The target was a transcriptional regulator from Corynebacterium.

Target sequence: MKHADWFSELPSSPSIRAASKKTGIQVTTLARQLNRGTIPAENVIKLCQAYGKSPITGLIETGYISPQNFQKSDIIVYALQNATNQQIANEFTRRLGTD

Starting antibody Fv: VH: QVQLVQSGAEVKKPGASVKVSCKASGYTDDLATVNWMRQAPGQGLEWMGWIYIKFSETTYADKFQGRVTFTLDTSISTAYMELSRLRSDDTAVYYCARWWEPSENQPLQNIWGQGTLVTVSS VL: DVVMTQSPLSLPVTLGQPASISCRSSQSLLASDGDSQLHWYLQKPGQSPQLLIYEASNRYSGVPDRFSGSGSGTDFTLKISRVEAEDVGVYYCMQDNQLPLTFGQGTKLEIK

The predicted pose of the binder on its target:
Amino acid sequence: MKHADWFSELPSSPSIRAASKKTGIQVTTLARQLNRGTIPAENVIKLCQAYGKSPITGLIETGYISPQNFQKSDIIVYALQNATNQQIANEFTRRLGTD
Amino acid sequence: QVQLVQSGAEVKKPGASVKVSCKASGYTDDLATVNWMRQAPGQGLEWMGWIYIKFSETTYADKFQGRVTFTLDTSISTAYMELSRLRSDDTAVYYCARWWEPSENQPLQNIWGQGTLVTVSS
Amino acid sequence: DVVMTQSPLSLPVTLGQPASISCRSSQSLLASDGDSQLHWYLQKPGQSPQLLIYEASNRYSGVPDRFSGSGSGTDFTLKISRVEAEDVGVYYCMQDNQLPLTFGQGTKLEIK
Repeated sequence: MKHADWFSELPSSPSIRAASKKTGIQVTTLARQLNRGTIPAENVIKLCQAYGKSPITGLIETGYISPQNFQKSDIIVYALQNATNQQIANEFTRRLGTD
Repeated sequence: QVQLVQSGAEVKKPGASVKVSCKASGYTDDLATVNWMRQAPGQGLEWMGWIYIKFSETTYADKFQGRVTFTLDTSISTAYMELSRLRSDDTAVYYCARWWEPSENQPLQNIWGQGTLVTVSS
Repeated sequence: DVVMTQSPLSLPVTLGQPASISCRSSQSLLASDGDSQLHWYLQKPGQSPQLLIYEASNRYSGVPDRFSGSGSGTDFTLKISRVEAEDVGVYYCMQDNQLPLTFGQGTKLEIK
């Protein structure tokens, strides 16, 4: 997907000025990147975080991560490794309660 | 090759308005900005602002805020700059420019119109 | 606003000799992507400005290799190794790191 089209499809369809304010990316930097057709991955992440979009989805859509190189198991492993014991117990209890 | 062709010289009285056109010939990226600059006789260059073509989003330098308006007619690949309430110190050559657009042979482009002389005299 | 200060403002040069133009900015021009957002233009007599050097040190397409740019942050230099007759005109530095975009005052290069 072209990065300028990706930018225009962000939630609430922000102006360049509004996106600059929300992310802290200088207006001139964001304008230049859009004009050149490439937003660096760092700024794709900032834009995603500012507008409530998954950075992983954004990086895939802008071509920085190939869907073939992304494996859902990496997310599951990471989530399990970072979950608290209480979070794991709550999820286990939820599964047992649903029959 | 992309070229920017501006409208012809104009003579105006103080208090009037002027509208300068800037037409792109050749193929252009719809994501480009159009910059407007001016140069008073014997003086340096001054940036007036820009318009982002895709969003029609304008930014004006503070000095011109409230007097200048940038518009687009994308059907004829033309940008416009209108400056109102003209004063004698608005006498200048006005330039449009498109820069920082990617192209097949260069990641950056820098294209200026030929300039439009606007003379404001009583 | 970022103030761009050029030196010298007038530069008479003997044909075939080197020339050097300084540009200093009131604020760093280093963008978050690592490039200095400082550009050099030449305005030949009766013409629109044309880009010579972008991002401090990169020659624009078709610009002779006798032109070179250097510097970072706030202090930048344009050098011409051997001045030719077609180099006559006014040289401007310009920054697009912060709004408003600003130009230096210009350096008029003339052949002695």

All structures and binding effects described here were predicted by computation, not measured in a laboratory.

The predicted verdict on H:Y52V + H:P102N was unchanged binding, so the starting design stayed the reference, the best design so far. (H: and L: mark the sequentially numbered heavy and light chains; unprefixed residues are the target's.) In CDR-H2, H:Tyr52 had rested against Ile16 and Ala31, whereas valine reached only Ile16. In CDR-H3, H:Pro102 had grazed Arg36, whereas asparagine packed against it and formed a backbone-to-backbone hydrogen bond with Asn35. The loss and gain may have offset each other.

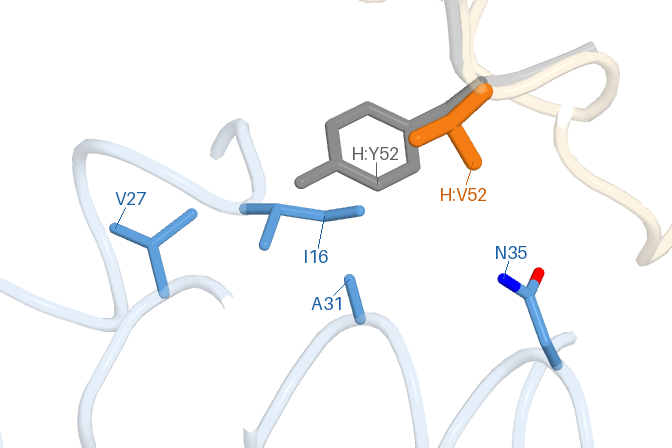
H:Y52V is shown with the old side chain in gray, the new one in orange, and target Ile16, Val27, Ala31 and Asn35 in blue. Here and below, any dashes link polar atoms that lie close in one sampled model; the discussion ignores those that don't recur across predictions.

The H:W100Y + H:P102W variant's computed binding paralleled that of the reference. Before and after, these CDR-H3 positions only brushed Asn35 and Arg36, respectively, so neither new ring found a substantial partner. L:Gln37 lost its hydrogen bond to Arg32, and the pair was not kept.

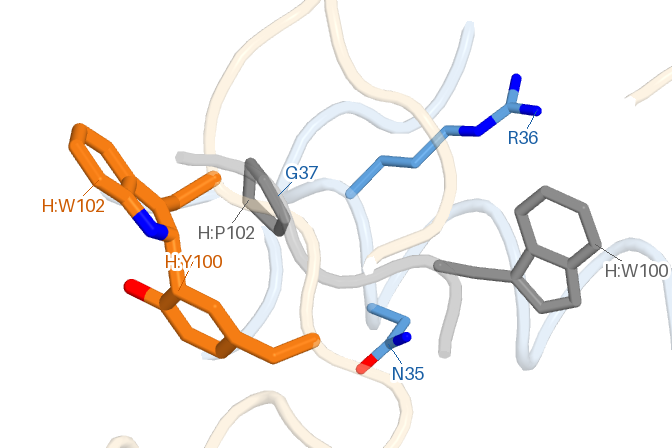
H:W100Y + H:P102W is shown with target Asn35, Arg36 and Gly37.

For L:N97Y, the binding prediction was unfavorable. L:Asn97 in CDR-L3 had hydrogen-bonded to Thr28 through its backbone. The variant could not be placed reliably on the target, so crowding by the large tyrosine ring was only a possible explanation. Asparagine stayed.

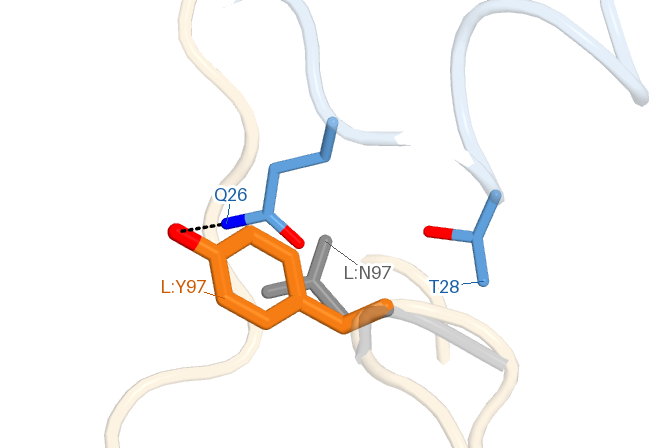
L:N97Y is shown with target Gln26 and Thr28.

The short version for H:L31R + L:L99V was a prediction of worse binding. H:Leu31 in CDR-H1 had lightly touched Ala4, Leu34 and Asn35, while L:Leu99 in CDR-L3 lay against Val27 and Thr28. No dependable model of the new complex emerged. Either the added charge or the shortened hydrophobic side chain could have been responsible, and both leucines were retained.

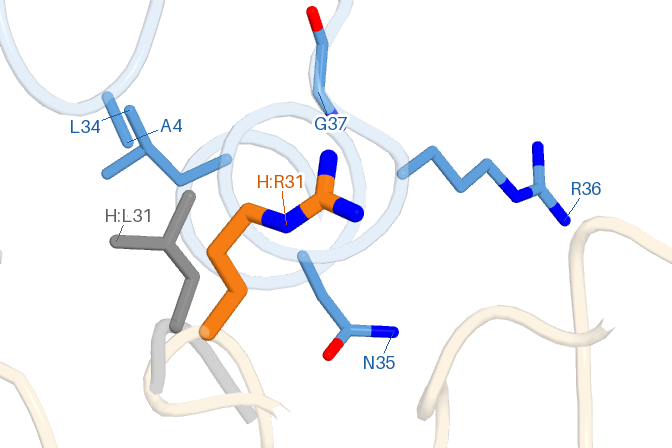
H:L31R is shown with target Ala4, Leu34, Asn35, Arg36 and Gly37.

With H:L108Q in place, the binder was predicted to match the reference. Neither leucine nor glutamine at this CDR-H3 position made lasting contact with the target. H:Trp100 settled against Asn35 without evident benefit, and the replacement was set aside.

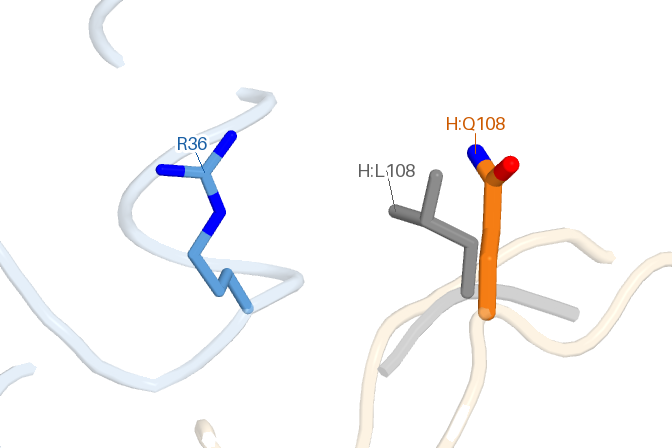
H:L108Q is shown with target Arg36.

Relative to the reference, H:L108P + L:D96S greatly strengthened the predicted association, and this variant became the new reference. Direct contacts did not explain the gain: H:Pro108, like the leucine, had no stable target partner, and L:Ser96 in CDR-L3 skimmed Thr28 and Arg32 as the aspartate had. Elsewhere, H:Leu31 gained packing against Asn35 and L:Asp33 a hydrogen bond to Gln33, while H:Trp50 lost its packing against Thr28. Proline may have stiffened CDR-H3, or serine may have removed a poorly accommodated charge, but neither replacement was tested alone.

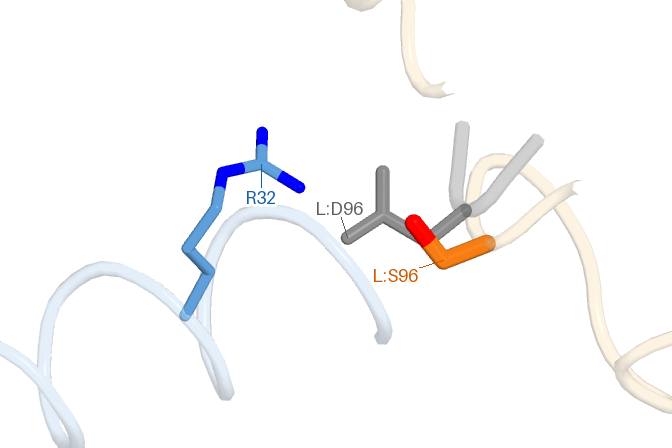
L:D96S is shown with target Arg32.

The computed verdict on H:W100K was improved binding, and the lysine was carried forward. H:Trp100 had made only glancing contact with Asn35, whereas lysine hydrogen-bonded to that residue's backbone. Asn35 lies near the end of a helix, where exposed carbonyls can suit a flexible, positively charged donor. That plausibly outweighed the loss of packing between H:Phe55 and Ser8.

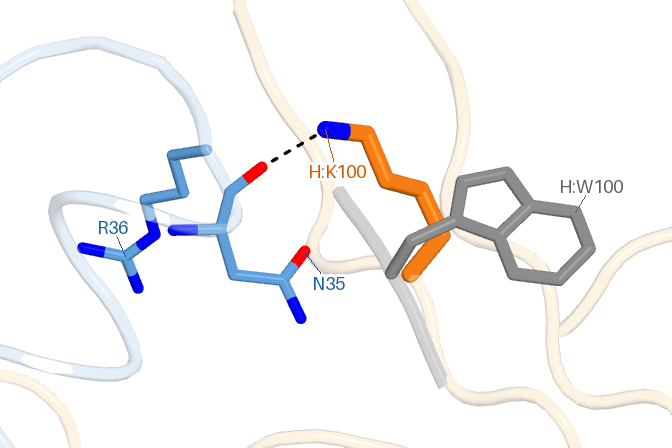
H:W100K is shown with target Asn35 and Arg36.

The H:E57D variant underperformed the reference in predicted binding and was dropped. H:Glu57 in CDR-H2 had packed against Ser15 and Ile16, hydrogen-bonded to the backbones of Ile16 and Arg17, and formed a salt bridge with Arg17. Aspartate kept the Ser15 and Ile16 contacts but lost those to Arg17. The backbone bond from H:Thr58 to Arg17 and the packing of H:Leu31 against Asn35 also went, although H:Phe55 gained contact with Ala4 and Ser8. Since the charge was conserved, the shorter reach was the likely problem.

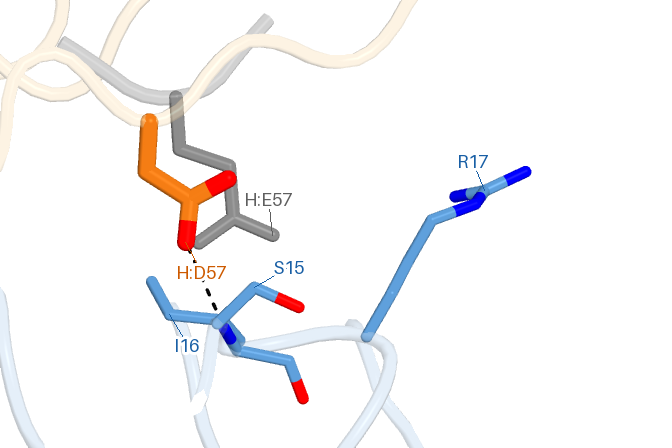
H:E57D is shown with target Ser15, Ile16 and Arg17.

For H:Y52L + H:E57A, the binding prediction was strongly unfavorable, and the reference stood. In that reference, H:Tyr52 lay against Ile16, Ala31, Leu34 and Asn35 and hydrogen-bonded to the Leu34 and Asn35 backbones; leucine retained only Ile16. Alanine gave up the glutamate's network for a faint touch on Ile16. H:Phe55 also lost its packing against Ile16, and H:Thr59 its hydrogen bond to Arg17. Losing the glutamate probably contributed, though the two effects could not be separated.

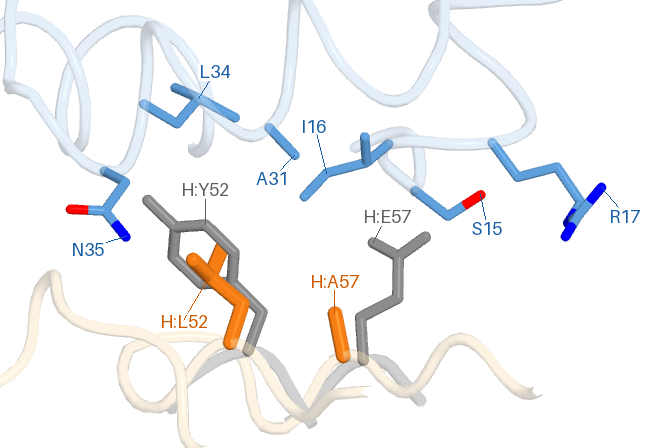
H:Y52L + H:E57A is shown with target Ser15, Ile16, Arg17, Ala31, Leu34 and Asn35.

In short, L:Q37L was expected to leave binding unchanged. Glutamine and leucine at this CDR-L1 position both leaned on Arg32, suggesting that the amide was dispensable. A new salt bridge between L:Asp35 and Arg32 brought no net advantage, and glutamine stayed.

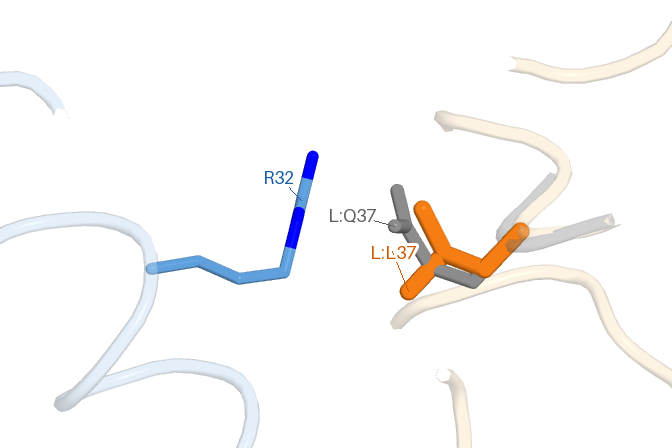
L:Q37L is shown with target Arg32.

With L:S32N in place, modelled binding appeared to match the reference. L:Ser32 in CDR-L1 had scarcely reached Gln26 and Thr29. Asparagine packed against both and hydrogen-bonded to the side chain and backbone of Gln26. These bonds may only have repaid the cost of displacing water, and the replacement was not adopted.

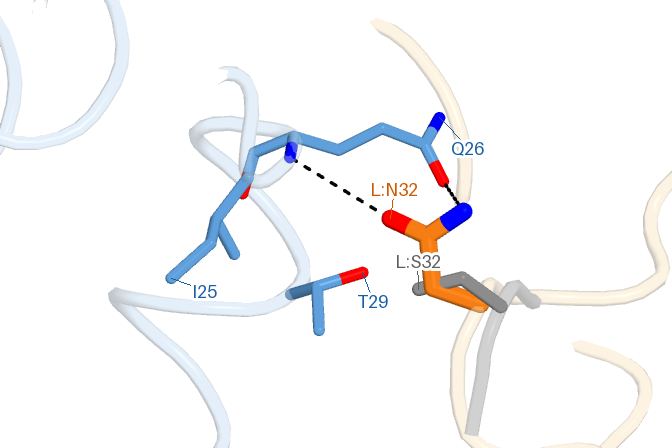
L:S32N is shown with target Ile25, Gln26 and Thr29.

Relative to the reference, H:E57P + H:P102S greatly weakened the predicted association and was discarded. Of the glutamate's contacts, proline kept only the packing against Ser15. H:Thr58 and H:Thr59 lost their hydrogen bonds to Arg17, and H:Leu31 its packing against Asn35, while L:Gln37 regained its bond to Arg32. H:Ser102 merely brushed Arg36, as its predecessor had, so the disrupted network around Arg17 was the likelier cause.

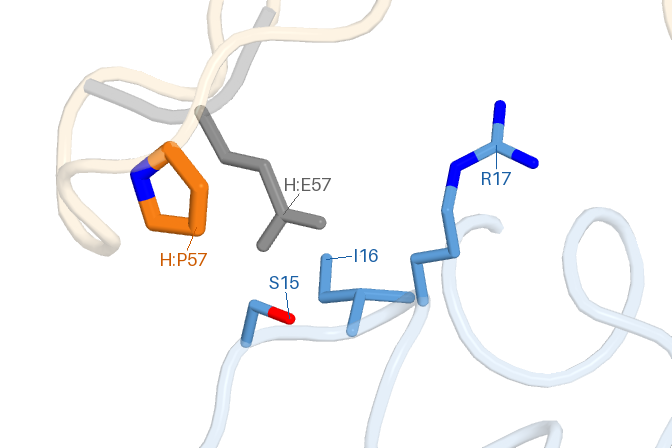
H:E57P is shown with target Ser15, Ile16 and Arg17.

The verdict on H:E101M was no change in predicted binding, and glutamate was retained. Both residues at this CDR-H3 position lay along Arg32, Asn35 and Arg36 and bonded to Asn35 through their own backbone. Despite the neighboring arginines, the position seemed to need no negative charge.

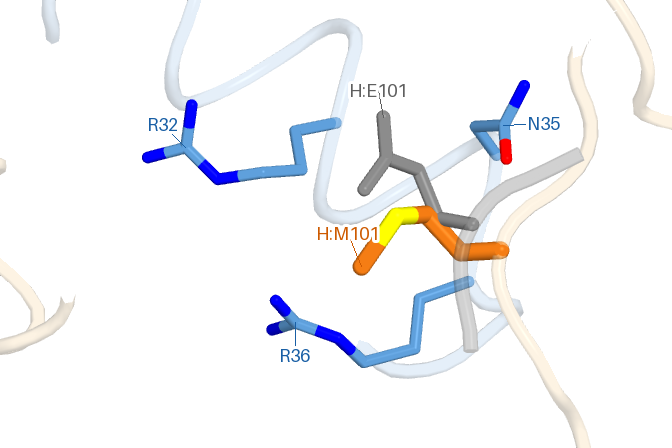
H:E101M is shown with target Arg32, Asn35 and Arg36.

The H:Y52F variant outperformed the reference in computed binding and took its place. Phenylalanine preserved the ring's packing against Ile16, Ala31, Leu34 and Asn35 while giving up tyrosine's hydrogen bonds to the Leu34 and Asn35 backbones. In this largely nonpolar patch, burying the hydroxyl may have cost more than its bonds returned.

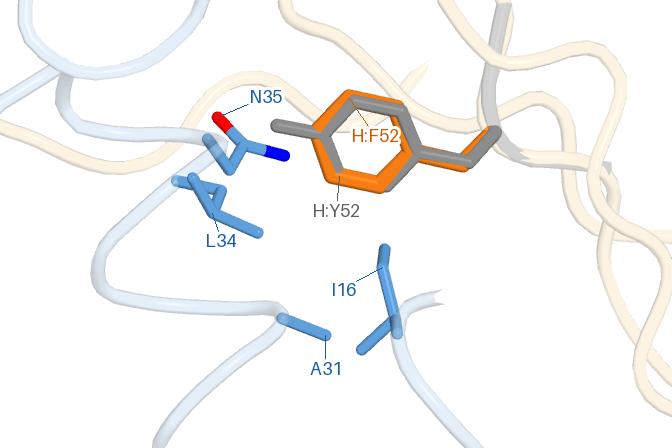
H:Y52F is shown with target Ile16, Ala31, Leu34 and Asn35.

For L:S96T, the binding prediction was neutral. Threonine, like serine, made only marginal contact with Thr28 and Arg32, so its extra methyl group apparently added little. H:Thr59 lost its hydrogen bond to Arg17 without a clear penalty, and serine stayed.

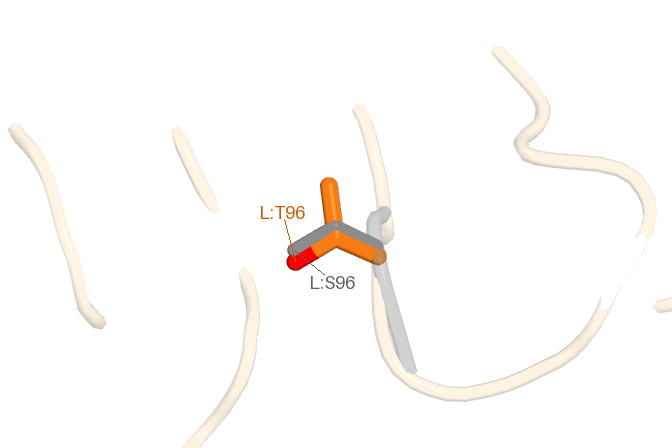
L:S96T is shown with no target residue close enough to draw.

The short version for H:P102D was no expected change in binding. Where proline had skimmed Arg36, aspartate hydrogen-bonded to it through its own backbone. The added charge formed no salt bridge, which may explain the lack of benefit, and proline was kept.

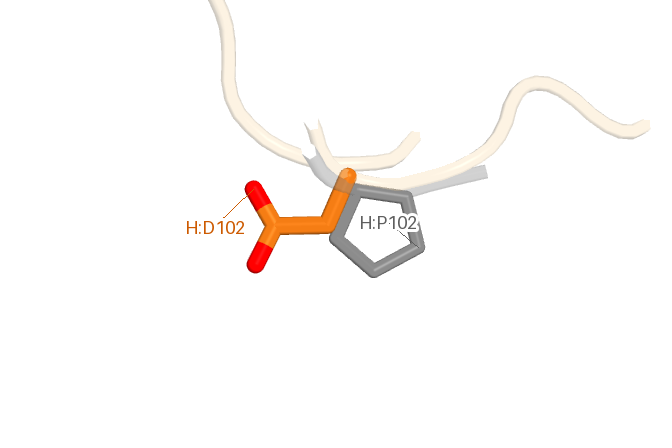
H:P102D is shown with no target residue within drawing range.

With H:W99Y + L:S96L in place, the binder was predicted to equal the reference, which was left as it was. Tyrosine preserved the backbone hydrogen bond from H:Trp99 in CDR-H3 to Asn35, an interaction that need not depend on the type of ring. L:Leu96 remained, like serine, at the fringe of Thr28 and Arg32.

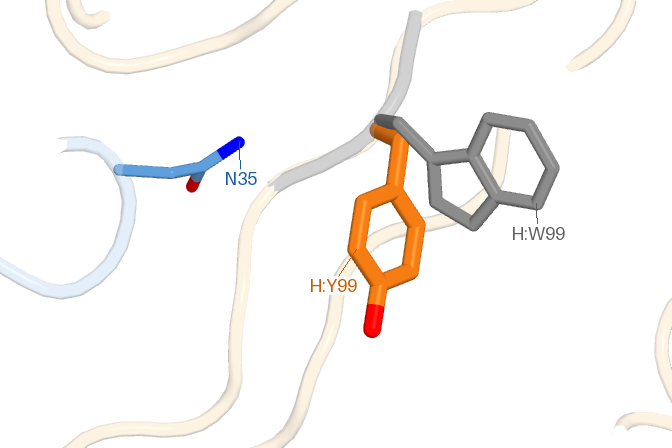
H:W99Y is shown with target Asn35.

Relative to the reference, L:N97H did not alter the computed association and was not carried forward. Histidine made the same backbone hydrogen bonds to Gln26 and Thr28 as asparagine. The earlier setback with tyrosine could have reflected a size limit, although that variant was built on a different reference.

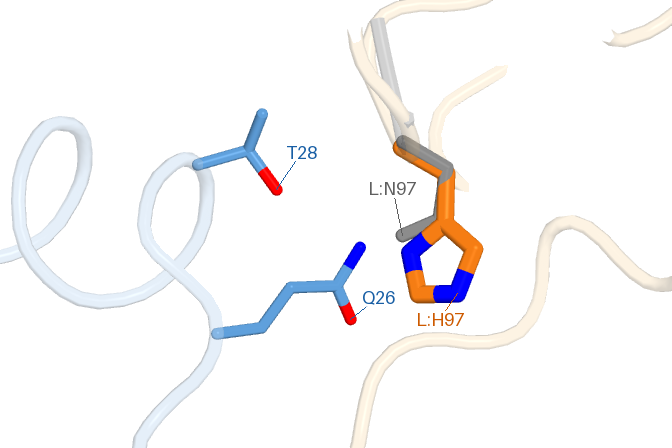
L:N97H is shown with target Gln26 and Thr28.

The best design overall carried H:Y52F + H:W100K + H:L108P + L:D96S. It was predicted to bind far better than the start, and its interface was modelled with confidence.

Final sequence: VH: QVQLVQSGAEVKKPGASVKVSCKASGYTDDLATVNWMRQAPGQGLEWMGWIFIKFSETTYADKFQGRVTFTLDTSISTAYMELSRLRSDDTAVYYCARWKEPSENQPPQNIWGQGTLVTVSS VL: DVVMTQSPLSLPVTLGQPASISCRSSQSLLASDGDSQLHWYLQKPGQSPQLLIYEASNRYSGVPDRFSGSGSGTDFTLKISRVEAEDVGVYYCMQSNQLPLTFGQGTKLEIK

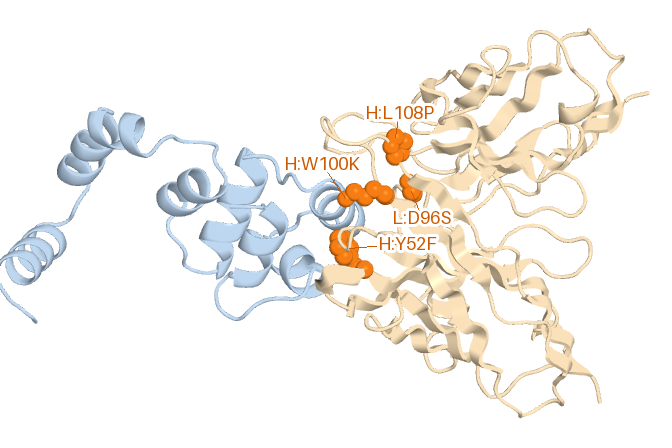
The whole final complex is shown with the target in pale blue, the binder in pale orange and the side chains that differ from the start as orange spheres.

The predictions favored a binder anchored by CDR-H2. H:Glu57 supplied the charge and reach to engage Ile16 and Arg17, supported by H:Thr58 and H:Thr59. The patch formed by Ile16, Ala31, Leu34 and Asn35 preferred the hydroxyl-free ring of H:Phe52. H:Trp50 and H:Phe55 added packing and H:Lys54 paired with Asp5, though these were never varied.

In CDR-H3, the models favored H:Lys100 as a donor to the Asn35 backbone. H:Pro108 and L:Ser96 were best kept together, despite having little direct contact with the target. On the light chain, the acidic L:Asp33 paired with Arg32 and Arg36, and L:Glu55 with Arg36; neither was tested by replacement.

The predictions argued against replacing H:Glu57, even with aspartate, against tyrosine in place of L:Asn97, and against combining H:L31R with L:L99V, where leucines supplied packing. Extra hydrogen bonds from replacements of L:Ser32 or H:Pro102 brought no clear gain, so a new contact alone was a poor guide to better predicted binding.